Interviewer: The target is a ribosomal protein eL8/eL30/eS12/Gadd45 domain-containing protein from Bacillota: MTDKIYGMIGLSRKSGSLVLGFDLVEEQIKKKKLHLVIFTSDSSEKGRNHLIQLCDAYEVKYLEHGSKQELGKILNKLEVSFVGIRDKNMAGYIIKHD

The starting antibody Fv, numbered sequentially along each chain, is: VH: QVQLVQSGAEVKKPGASVKVSCKASGYTSTNVAIEWVRQAPRQGLEWMGEIHLDLRYKRLNQKFKDRVTMTRDTSTSTVYMELSSLRSEDTAVYYCARSEGRLPFAYWGQGTLVTVSS VL: DIVMTQTPLSLSVTPGQPASISCRSSQSLLFMPGINSLYWYLHKPGQPPQLLIYEGSKRFSGVPDRFSGSGSGTDFTLKISRVEAEDVGVYYCMQRLDTPKTFGGGTKVEIK

Co-folded model of the target and the binder:
């Protein structure tokens, strides 16, 4: 079964367009380097609340997709709850298939 | 001009469900959510949850997570809030409100009275 | 849950006189330097609530400049420099720093 969003997240990492984890995502939002933030349905509420307010302040789009274990598997990590996409076209692809 | 128009008042019996609609118009911003807030008689305002109009994101007050469902129809710009297993304490005016980025609950619907009585 | 406590519960004000409403939160609402996750709403009789002040001190579009918000952290104040008849209603503070989003209990403002 193919998940187009997970596919593009994987491609974004290979191309250097993916930002992983709360701290780097937060930093890159503030630097206006991200076009999309993705968080998993089981990500921490405190982390989501903070990043959502930050995205709203910096006009960065965001969506919820997947679980931290699934995202971790795709990114060869145990768990990943937050990622950011730098490339506008890759972000656009994800938004289109959301 | 942002307008939110809600469905009409409803009277329900305990154990039933109610589904309230909220149609948004005049929409031009990104990162826009429709949020639901209720006010029971002689009480303050209580947040129930939110759903985005365009992107897949919603968040529910844990108090209601097993009883509230929020859905949307993007073709009609309409959001629905359904509350199940109604109890007398669910008698309230239910508001939808539009949040825009830095501006939570920037625009409000007219409210929908839901009365739960035997 | 973050508890929001408003005082007073009600005010009766002579037209043209100032009014002041306090909101205290159980936790700091400071989100970023100079930005508190604190909002003020007015619920007029027969109307839906309306946003007055966002991020602690910023006036929403169309809100008269007689309304001002101040404070930081856990203590916030809404001031009305000269109360007018149209200002009658219940004023609420709200936070969205954490979920659930929570409101204060309200302050009813009436004209003498």

All structures and binding effects here are inferred by computation rather than measured.

The first mutant is light F31H/S37T. Light Phe31 rests against target His50, Gln53 and Leu54, and light Ser37 hydrogen-bonds to that glutamine. Do you estimate that the swaps improve, impair or maintain binding?

Designer: They likely impair it, so the starting design remains our baseline. Light His31 keeps the packing and adds hydrogen bonds to target His50, but light Thr37 only grazes target Gln53. Losing the serine's bond may outweigh the gains, though the swaps aren't separated.

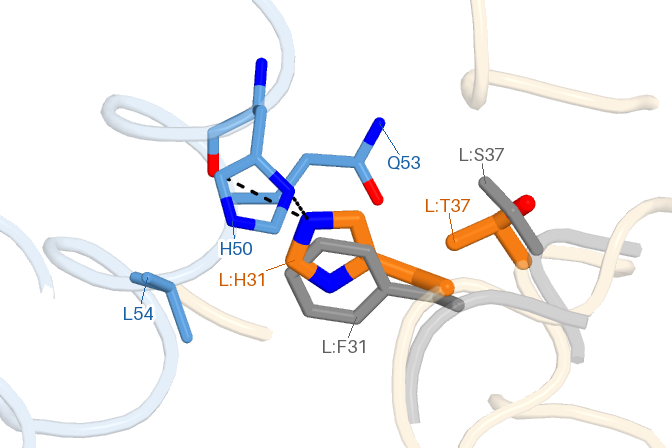
Light F31H/S37T beside target His50, Gln53 and Leu54, with old side chains gray, new ones orange and target residues blue. In every panel, a dashed line is a polar contact in that particular model; the discussion ignores those that don't recur across predictions.

Interviewer: Heavy Thr30 brushes target Lys61, while heavy Leu55 lies against target Lys61 and Ile95. Is binding impaired by heavy T30I/L55N?

Designer: Not at all; it's predicted to be enhanced, and this becomes the baseline. Heavy Ile30 packs against target Glu59 and Val60, and heavy Asn55 hydrogen-bonds to the backbone of target Tyr62. Heavy Asp54 gains a salt bridge to target Lys61, although heavy His52 and Arg56 lose hydrogen bonds. An amide can pair with a strand's backbone as leucine's side chain cannot, which may contribute.

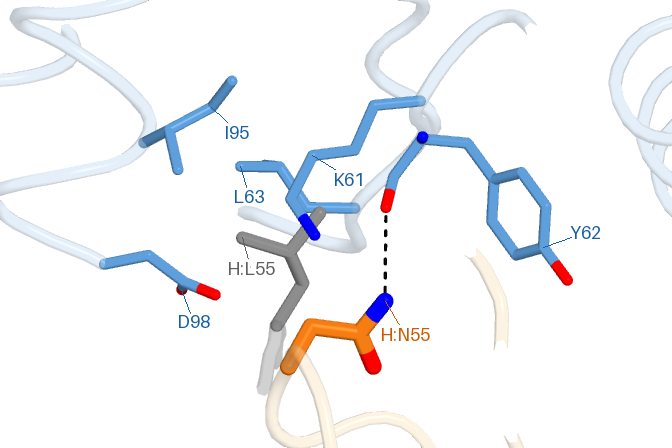
Heavy L55N beside target Lys61, Tyr62, Leu63 and Ile95.

Interviewer: Heavy Gly101 scarcely reaches target Asp56, and heavy Arg102 leans on target Ala57. Explain what heavy G101R/R102V does to binding.

Designer: It leaves predicted binding about unchanged, so the baseline stays. Heavy Arg101 bonds to the backbone of target Asp56 and forms a salt bridge with target Glu59. Heavy Val102 makes little contact, however, and two backbone hydrogen bonds disappear elsewhere, perhaps cancelling the gain.

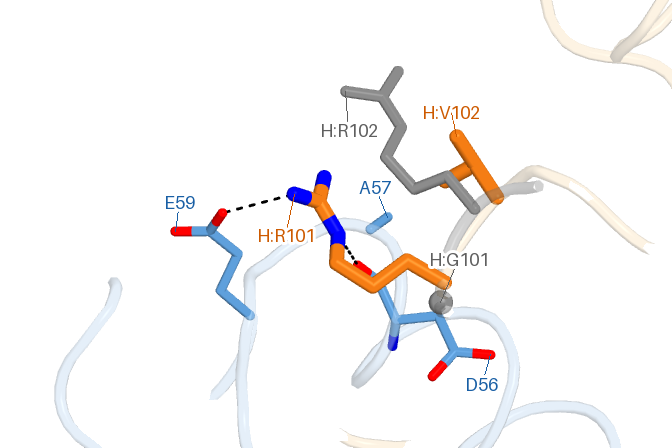
Heavy G101R/R102V beside target Asp56, Ala57 and Glu59.

Interviewer: Heavy Arg59 hydrogen-bonds to target Asn49, light Gln27 has no steady contact, and light Phe31 covers target His50, Gln53 and Leu54. With heavy R59Q and light Q27D/F31L, would the complex be more or less stable?

Designer: About equally stable in the prediction, so none is kept. Heavy Gln59 preserves the hydrogen bond, light Asp27 finds no partner, and light Leu31 still covers target Gln53 and Leu54. The replacements seem to do much the same jobs.

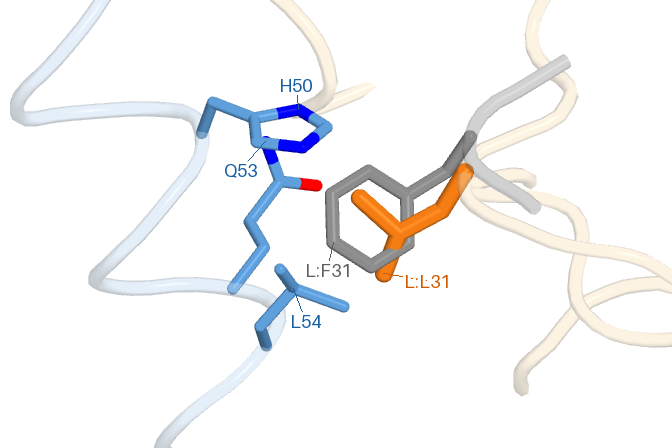
Light F31L beside target His50, Gln53 and Leu54.

Interviewer: Heavy Arg56 grazes target Asp98, light Met32 rests on target Tyr58, and light Leu97 bonds through its backbone to target Gln53. Estimate whether heavy R56K with light M32E/L97F improves, impairs or maintains binding.

Designer: It likely improves binding, and all three join the baseline. Light Glu32 forms a salt bridge with target Lys30 and lies against target Leu54, despite the like charge of target Glu26 nearby. Heavy Lys56 packs against target Asp98, and light Phe97 keeps the backbone bond. The new charge pair may help, but no swap can take sole credit.

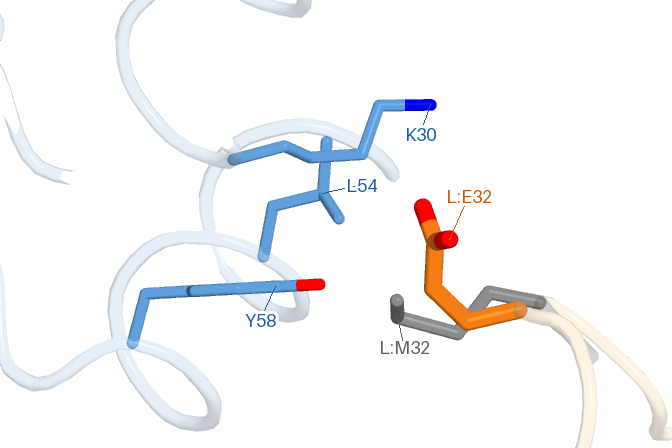
Light M32E beside target Lys30, Leu54 and Tyr58.

Interviewer: Heavy Lys56 now sits against target Asp98, and heavy Gly101 skims target Asp56. Is binding impaired by heavy K56R/G101Y?

Designer: Yes, it's predicted to be impaired, and the baseline holds. Heavy Arg56 forms a salt bridge with target Asp98, and heavy Tyr101 covers target Asp56, Glu59 and Val60. Meanwhile heavy Ile30 loses its packing along target residues 59 to 61, so the bulky ring may be displacing a useful neighbor.

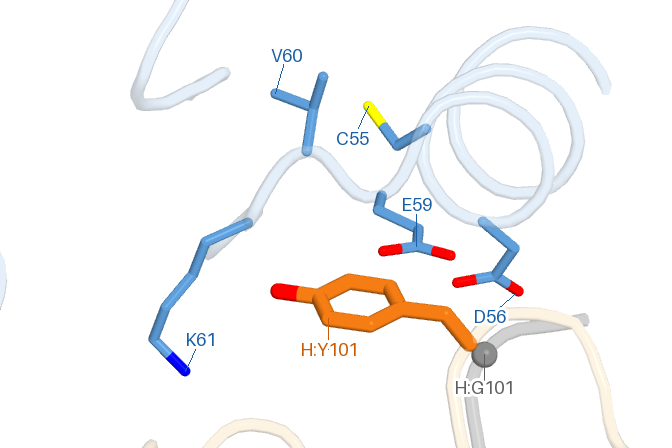
Heavy G101Y beside target Asp56, Glu59, Val60 and Lys61.

Interviewer: Heavy Tyr57 nestles against target Phe39, Arg48, Ile52 and Glu64, while heavy Arg59 bonds to target Asn49. What does heavy Y57W/R59Y do to binding?

Designer: It leaves modelled binding much as it is, and isn't adopted. Heavy Trp57 meets the same four residues, and heavy Tyr59 hydrogen-bonds to target Glu45 instead. This partly hydrophobic patch apparently accepts a larger ring.

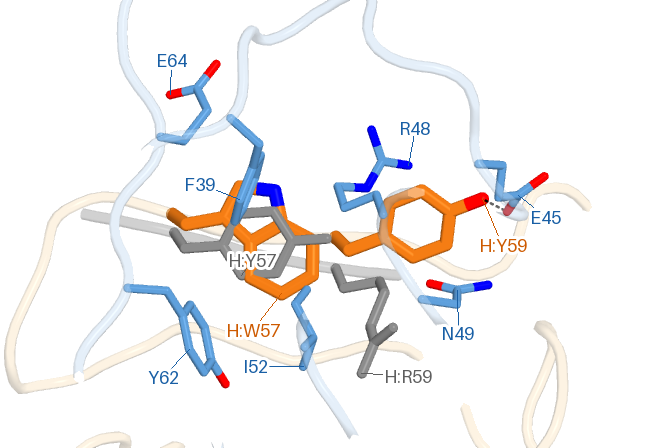
Heavy Y57W/R59Y beside target Phe39, Glu45, Arg48, Asn49 and Ile52.

Interviewer: Heavy His52 rests on target Tyr62, heavy Lys56 on target Asp98, and heavy Arg59 bonds to target Asn49. If heavy H52W/K56R/R59M went in, would the complex be more or less stable?

Designer: Far less stable, by prediction, so we keep the baseline. Heavy Trp52 still meets target Tyr62, but heavy Arg56 and Met59 make only glancing contact. Heavy Asn31, Asp54 and Asn55 each lose a hydrogen bond too. The larger ring may unsettle its neighbors, and methionine cannot replace arginine's polar bond, but their shares are unclear.

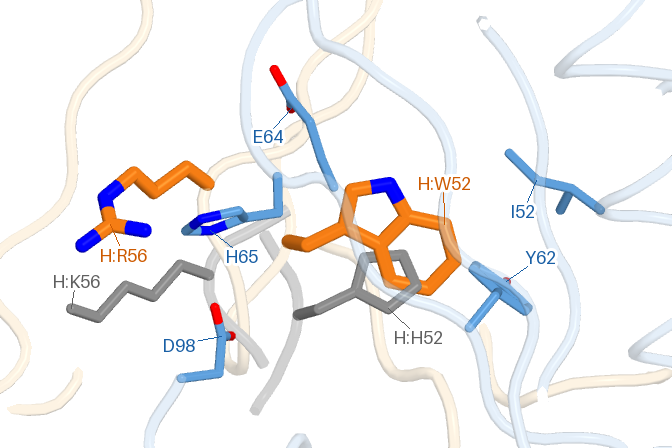
Heavy H52W/K56R beside target Tyr62, Glu64 and Asp98.

Interviewer: Heavy Asn31 hydrogen-bonds to target Asp56 and the backbone of target Val60 and Tyr62. Light Glu32 pairs with target Lys30. Would you estimate that heavy N31Y with light E32D improves, impairs or maintains binding?

Designer: It likely impairs binding severely, and neither is kept. Light Asp32 retains the salt bridge. Heavy Tyr31 trades the asparagine's bonds for packing and a bond to the backbone of target Glu59, while heavy Ile30 loses contacts. A compact amide that both donates and accepts hydrogen bonds probably fits this stretch better.

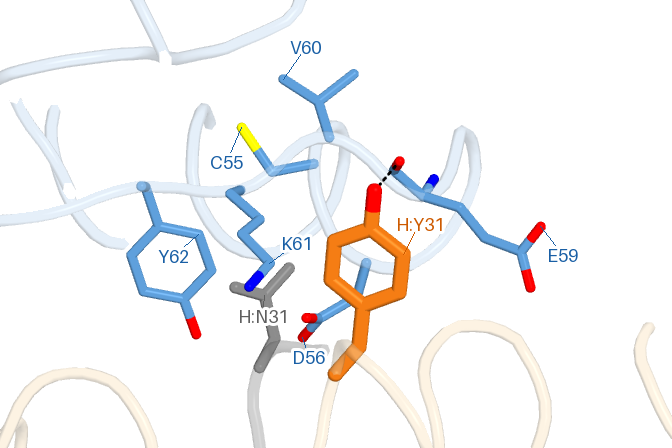
Heavy N31Y beside target Asp56, Glu59, Val60 and Tyr62.

Interviewer: Neither heavy Ala33 nor heavy Pro104 touches the target consistently. Is binding impaired by heavy A33L/P104I?

Designer: Not at all; computed binding is enhanced, and both enter the baseline. Heavy Leu33 just brushes target Tyr62 and heavy Ile104 has no steady contact, so their own contacts don't explain it. They may reposition the loops: heavy Ile30 and Asn31 gain contacts with target Lys61, and heavy Tyr57 with target Tyr62, though other contacts go.

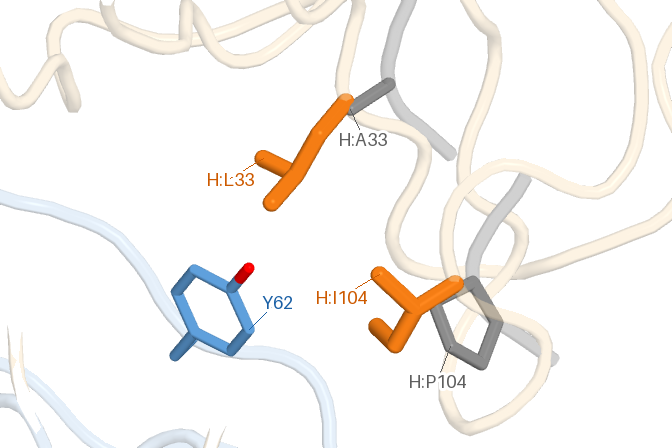
Heavy A33L/P104I with target Tyr62.

Interviewer: Light Phe31 covers target His50, Gln53 and Leu54, and the backbone of light Phe97 bonds to target Asn49 and Gln53. Explain what light F31S/F97T does to binding.

Designer: It leaves expected binding about the same, so the baseline stands. Light Ser31 hydrogen-bonds to target His50 and Gln53, and light Thr97 keeps the backbone bond to that glutamine. Polar contacts seem able to replace aromatic packing on this helix.

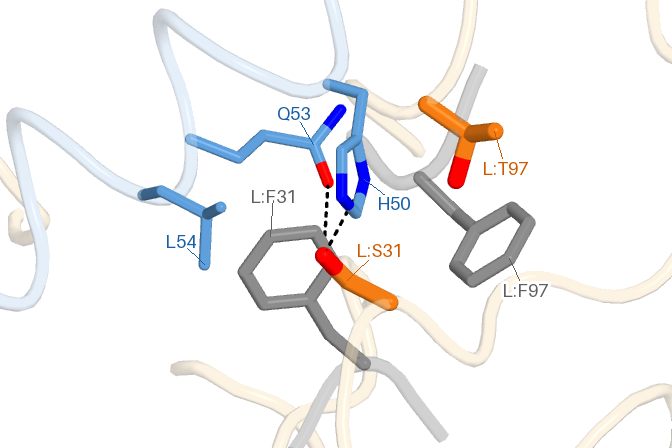
Light F31S/F97T beside target His50, Gln53 and Leu54.

Interviewer: Heavy Ile30 contacts target Glu59 and Lys61. Salt bridges join heavy Asp54 to that lysine and light Glu32 to target Lys30. With heavy I30T/D54E and light E32M, would the complex be more or less stable?

Designer: It's predicted to be about equally stable, so nothing changes. Heavy Thr30 packs along the same loop, heavy Glu54 keeps its salt bridge, and light Met32 returns to target Tyr58. Two earlier swaps are undone without evident cost, suggesting neither is essential here.

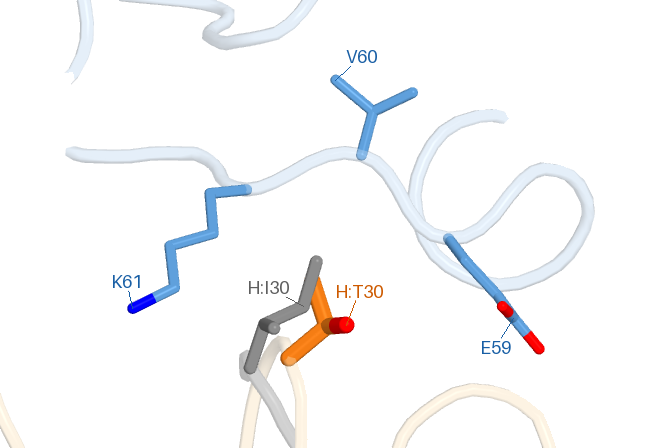
Heavy I30T beside target Glu59, Val60 and Lys61.

Interviewer: Heavy Asp54 pairs with target Lys61, while heavy Lys56 now only skims target Glu64, His65 and Asp98. Estimate whether heavy D54N/K56R improves, impairs or maintains binding.

Designer: It likely maintains binding, and the baseline stays. Heavy Asn54 loses steady contact, while heavy Arg56 settles against target Glu64. Either the salt bridge contributes little or the new packing offsets its loss.

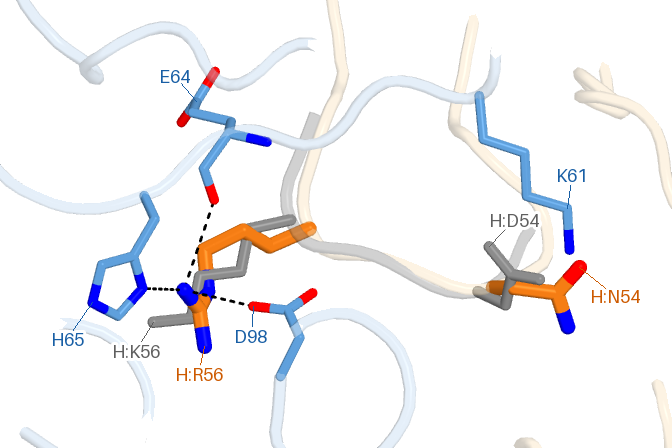
Heavy D54N/K56R beside target Lys61, Glu64, His65 and Asp98.

Interviewer: Heavy Asn55 bonds to the backbone of target Tyr62. Light Arg96 has a salt bridge to target Asp56 and a backbone bond to target Gln53, and light Asp98 grazes target Asn49 and Gln53. Is binding impaired by heavy N55Y with light R96F/D98I?

Designer: Yes, predicted binding is greatly impaired, so all three are dropped. Heavy Tyr55 lies against target Lys61 and Ile95, light Phe96 against target Gln53, and light Ile98 against target Lys46. The bonds you list vanish, as does the one from heavy Asn31 to target Tyr62. Packing probably cannot repay those polar losses across both chains.

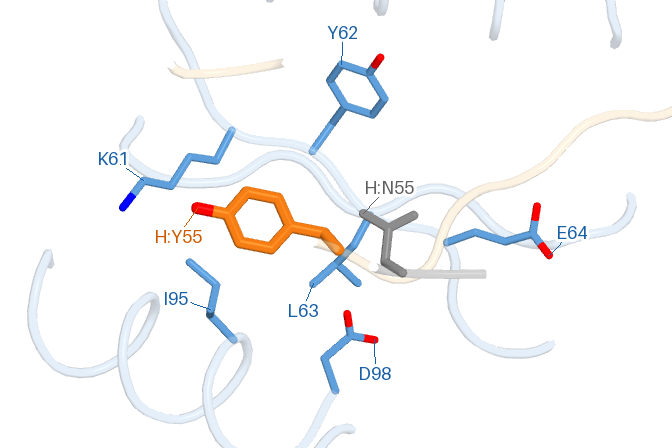
Heavy N55Y beside target Lys61, Tyr62, Leu63 and Ile95.

Interviewer: Heavy Asp54 pairs with target Lys61, and heavy Asn55 holds the backbone of target Tyr62 while touching target Leu63. What does heavy D54M/N55S do to binding?

Designer: It impairs modelled binding, and the baseline remains. Heavy Met54 has no steady contact, and heavy Ser55 only brushes target Leu63 and Asp98. Since losing the salt bridge is tolerated in heavy D54N/K56R, the likelier cause is serine falling short of the backbone bond.

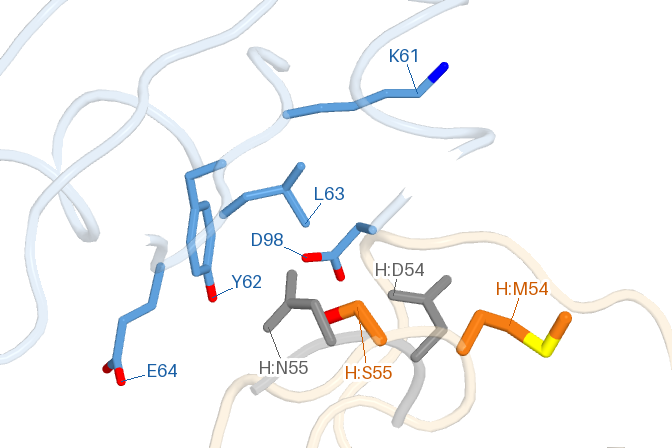
Heavy D54M/N55S beside target Lys61, Tyr62, Leu63 and Asp98.

Interviewer: Heavy Gly101 hardly meets target Asp56, and light Phe31 rests on target His50, Gln53 and Leu54. If heavy G101H and light F31H went in, would the complex be more or less stable?

Designer: About equally stable, as computed, so neither is adopted. Heavy His101 bonds to the backbone of target Asp56, and light His31 to target His50. Heavy Arg102 and light Phe97 each lose a hydrogen bond, possibly balancing that. This also points tentatively to light S37T as the first mutant's problem.

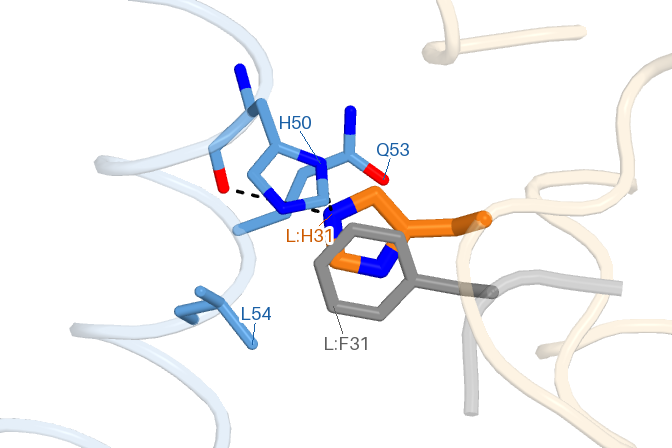
Light F31H beside target His50, Gln53 and Leu54.

Interviewer: Heavy Tyr57 sits against target Phe39, Arg48, Ile52 and Tyr62. Heavy Arg59 now pairs with target Glu45, close to the like-charged target Arg48. Estimate whether heavy Y57F/R59Y improves, impairs or maintains binding.

Designer: It likely maintains binding, leaving the baseline in place. Heavy Phe57 keeps all that packing except with target Tyr62, so the hydroxyl appears dispensable. Heavy Tyr59 hydrogen-bonds to target Glu45, perhaps giving up attraction and repulsion in similar measure.

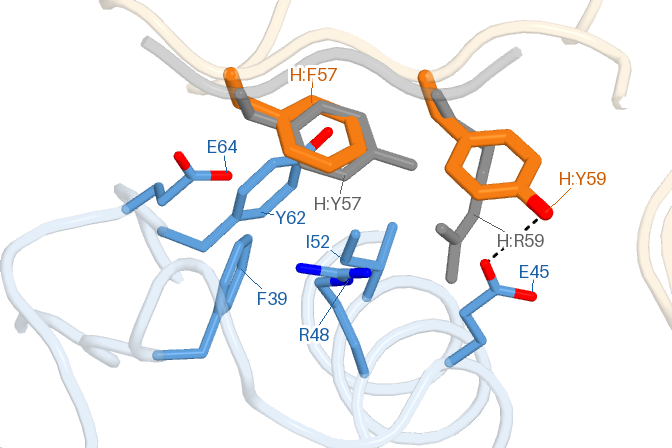
Heavy Y57F/R59Y beside target Phe39, Glu45, Arg48, Ile52 and Tyr62.

Interviewer: Which design comes out best overall?

Designer: The one carrying heavy T30I/A33L/L55N/R56K/P104I and light M32E/L97F. It's predicted to bind far better than the start, with a confidently modelled interface. Its sequence is: VH: QVQLVQSGAEVKKPGASVKVSCKASGYTSINVLIEWVRQAPRQGLEWMGEIHLDNKYKRLNQKFKDRVTMTRDTSTSTVYMELSSLRSEDTAVYYCARSEGRLIFAYWGQGTLVTVSS VL: DIVMTQTPLSLSVTPGQPASISCRSSQSLLFEPGINSLYWYLHKPGQPPQLLIYEGSKRFSGVPDRFSGSGSGTDFTLKISRVEAEDVGVYYCMQRFDTPKTFGGGTKVEIK

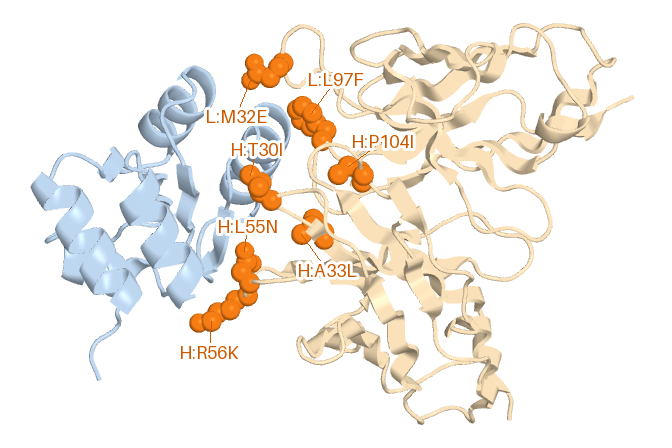
The whole final complex, with the target pale blue, the binder pale orange and side chains that differ from the start as orange spheres.

Interviewer: What does this target want from a binder?

Designer: The predictions favor small amides at heavy 31 and 55, bonding to the target backbone at Val60 and Tyr62. Nearby they favor histidine at heavy 52 and an aromatic ring at heavy 57, against target Phe39 and Ile52. Leucine at heavy 33 with isoleucine at heavy 104 seems to help indirectly. On the target helix, they favor keeping light Ser37 and Arg96 as polar partners for target Gln53 and Asp56.

Heavy 30, 54 and 59 and light 31, 32 and 97 accept alternatives, and extra contacts from heavy 101 bring no predicted gain. Because every mutant combines swaps, these assignments remain inferences. The predictions argue most strongly against bulky aromatics at heavy 31, 52 and 55 or light 96, where mutants give up well-placed hydrogen bonds.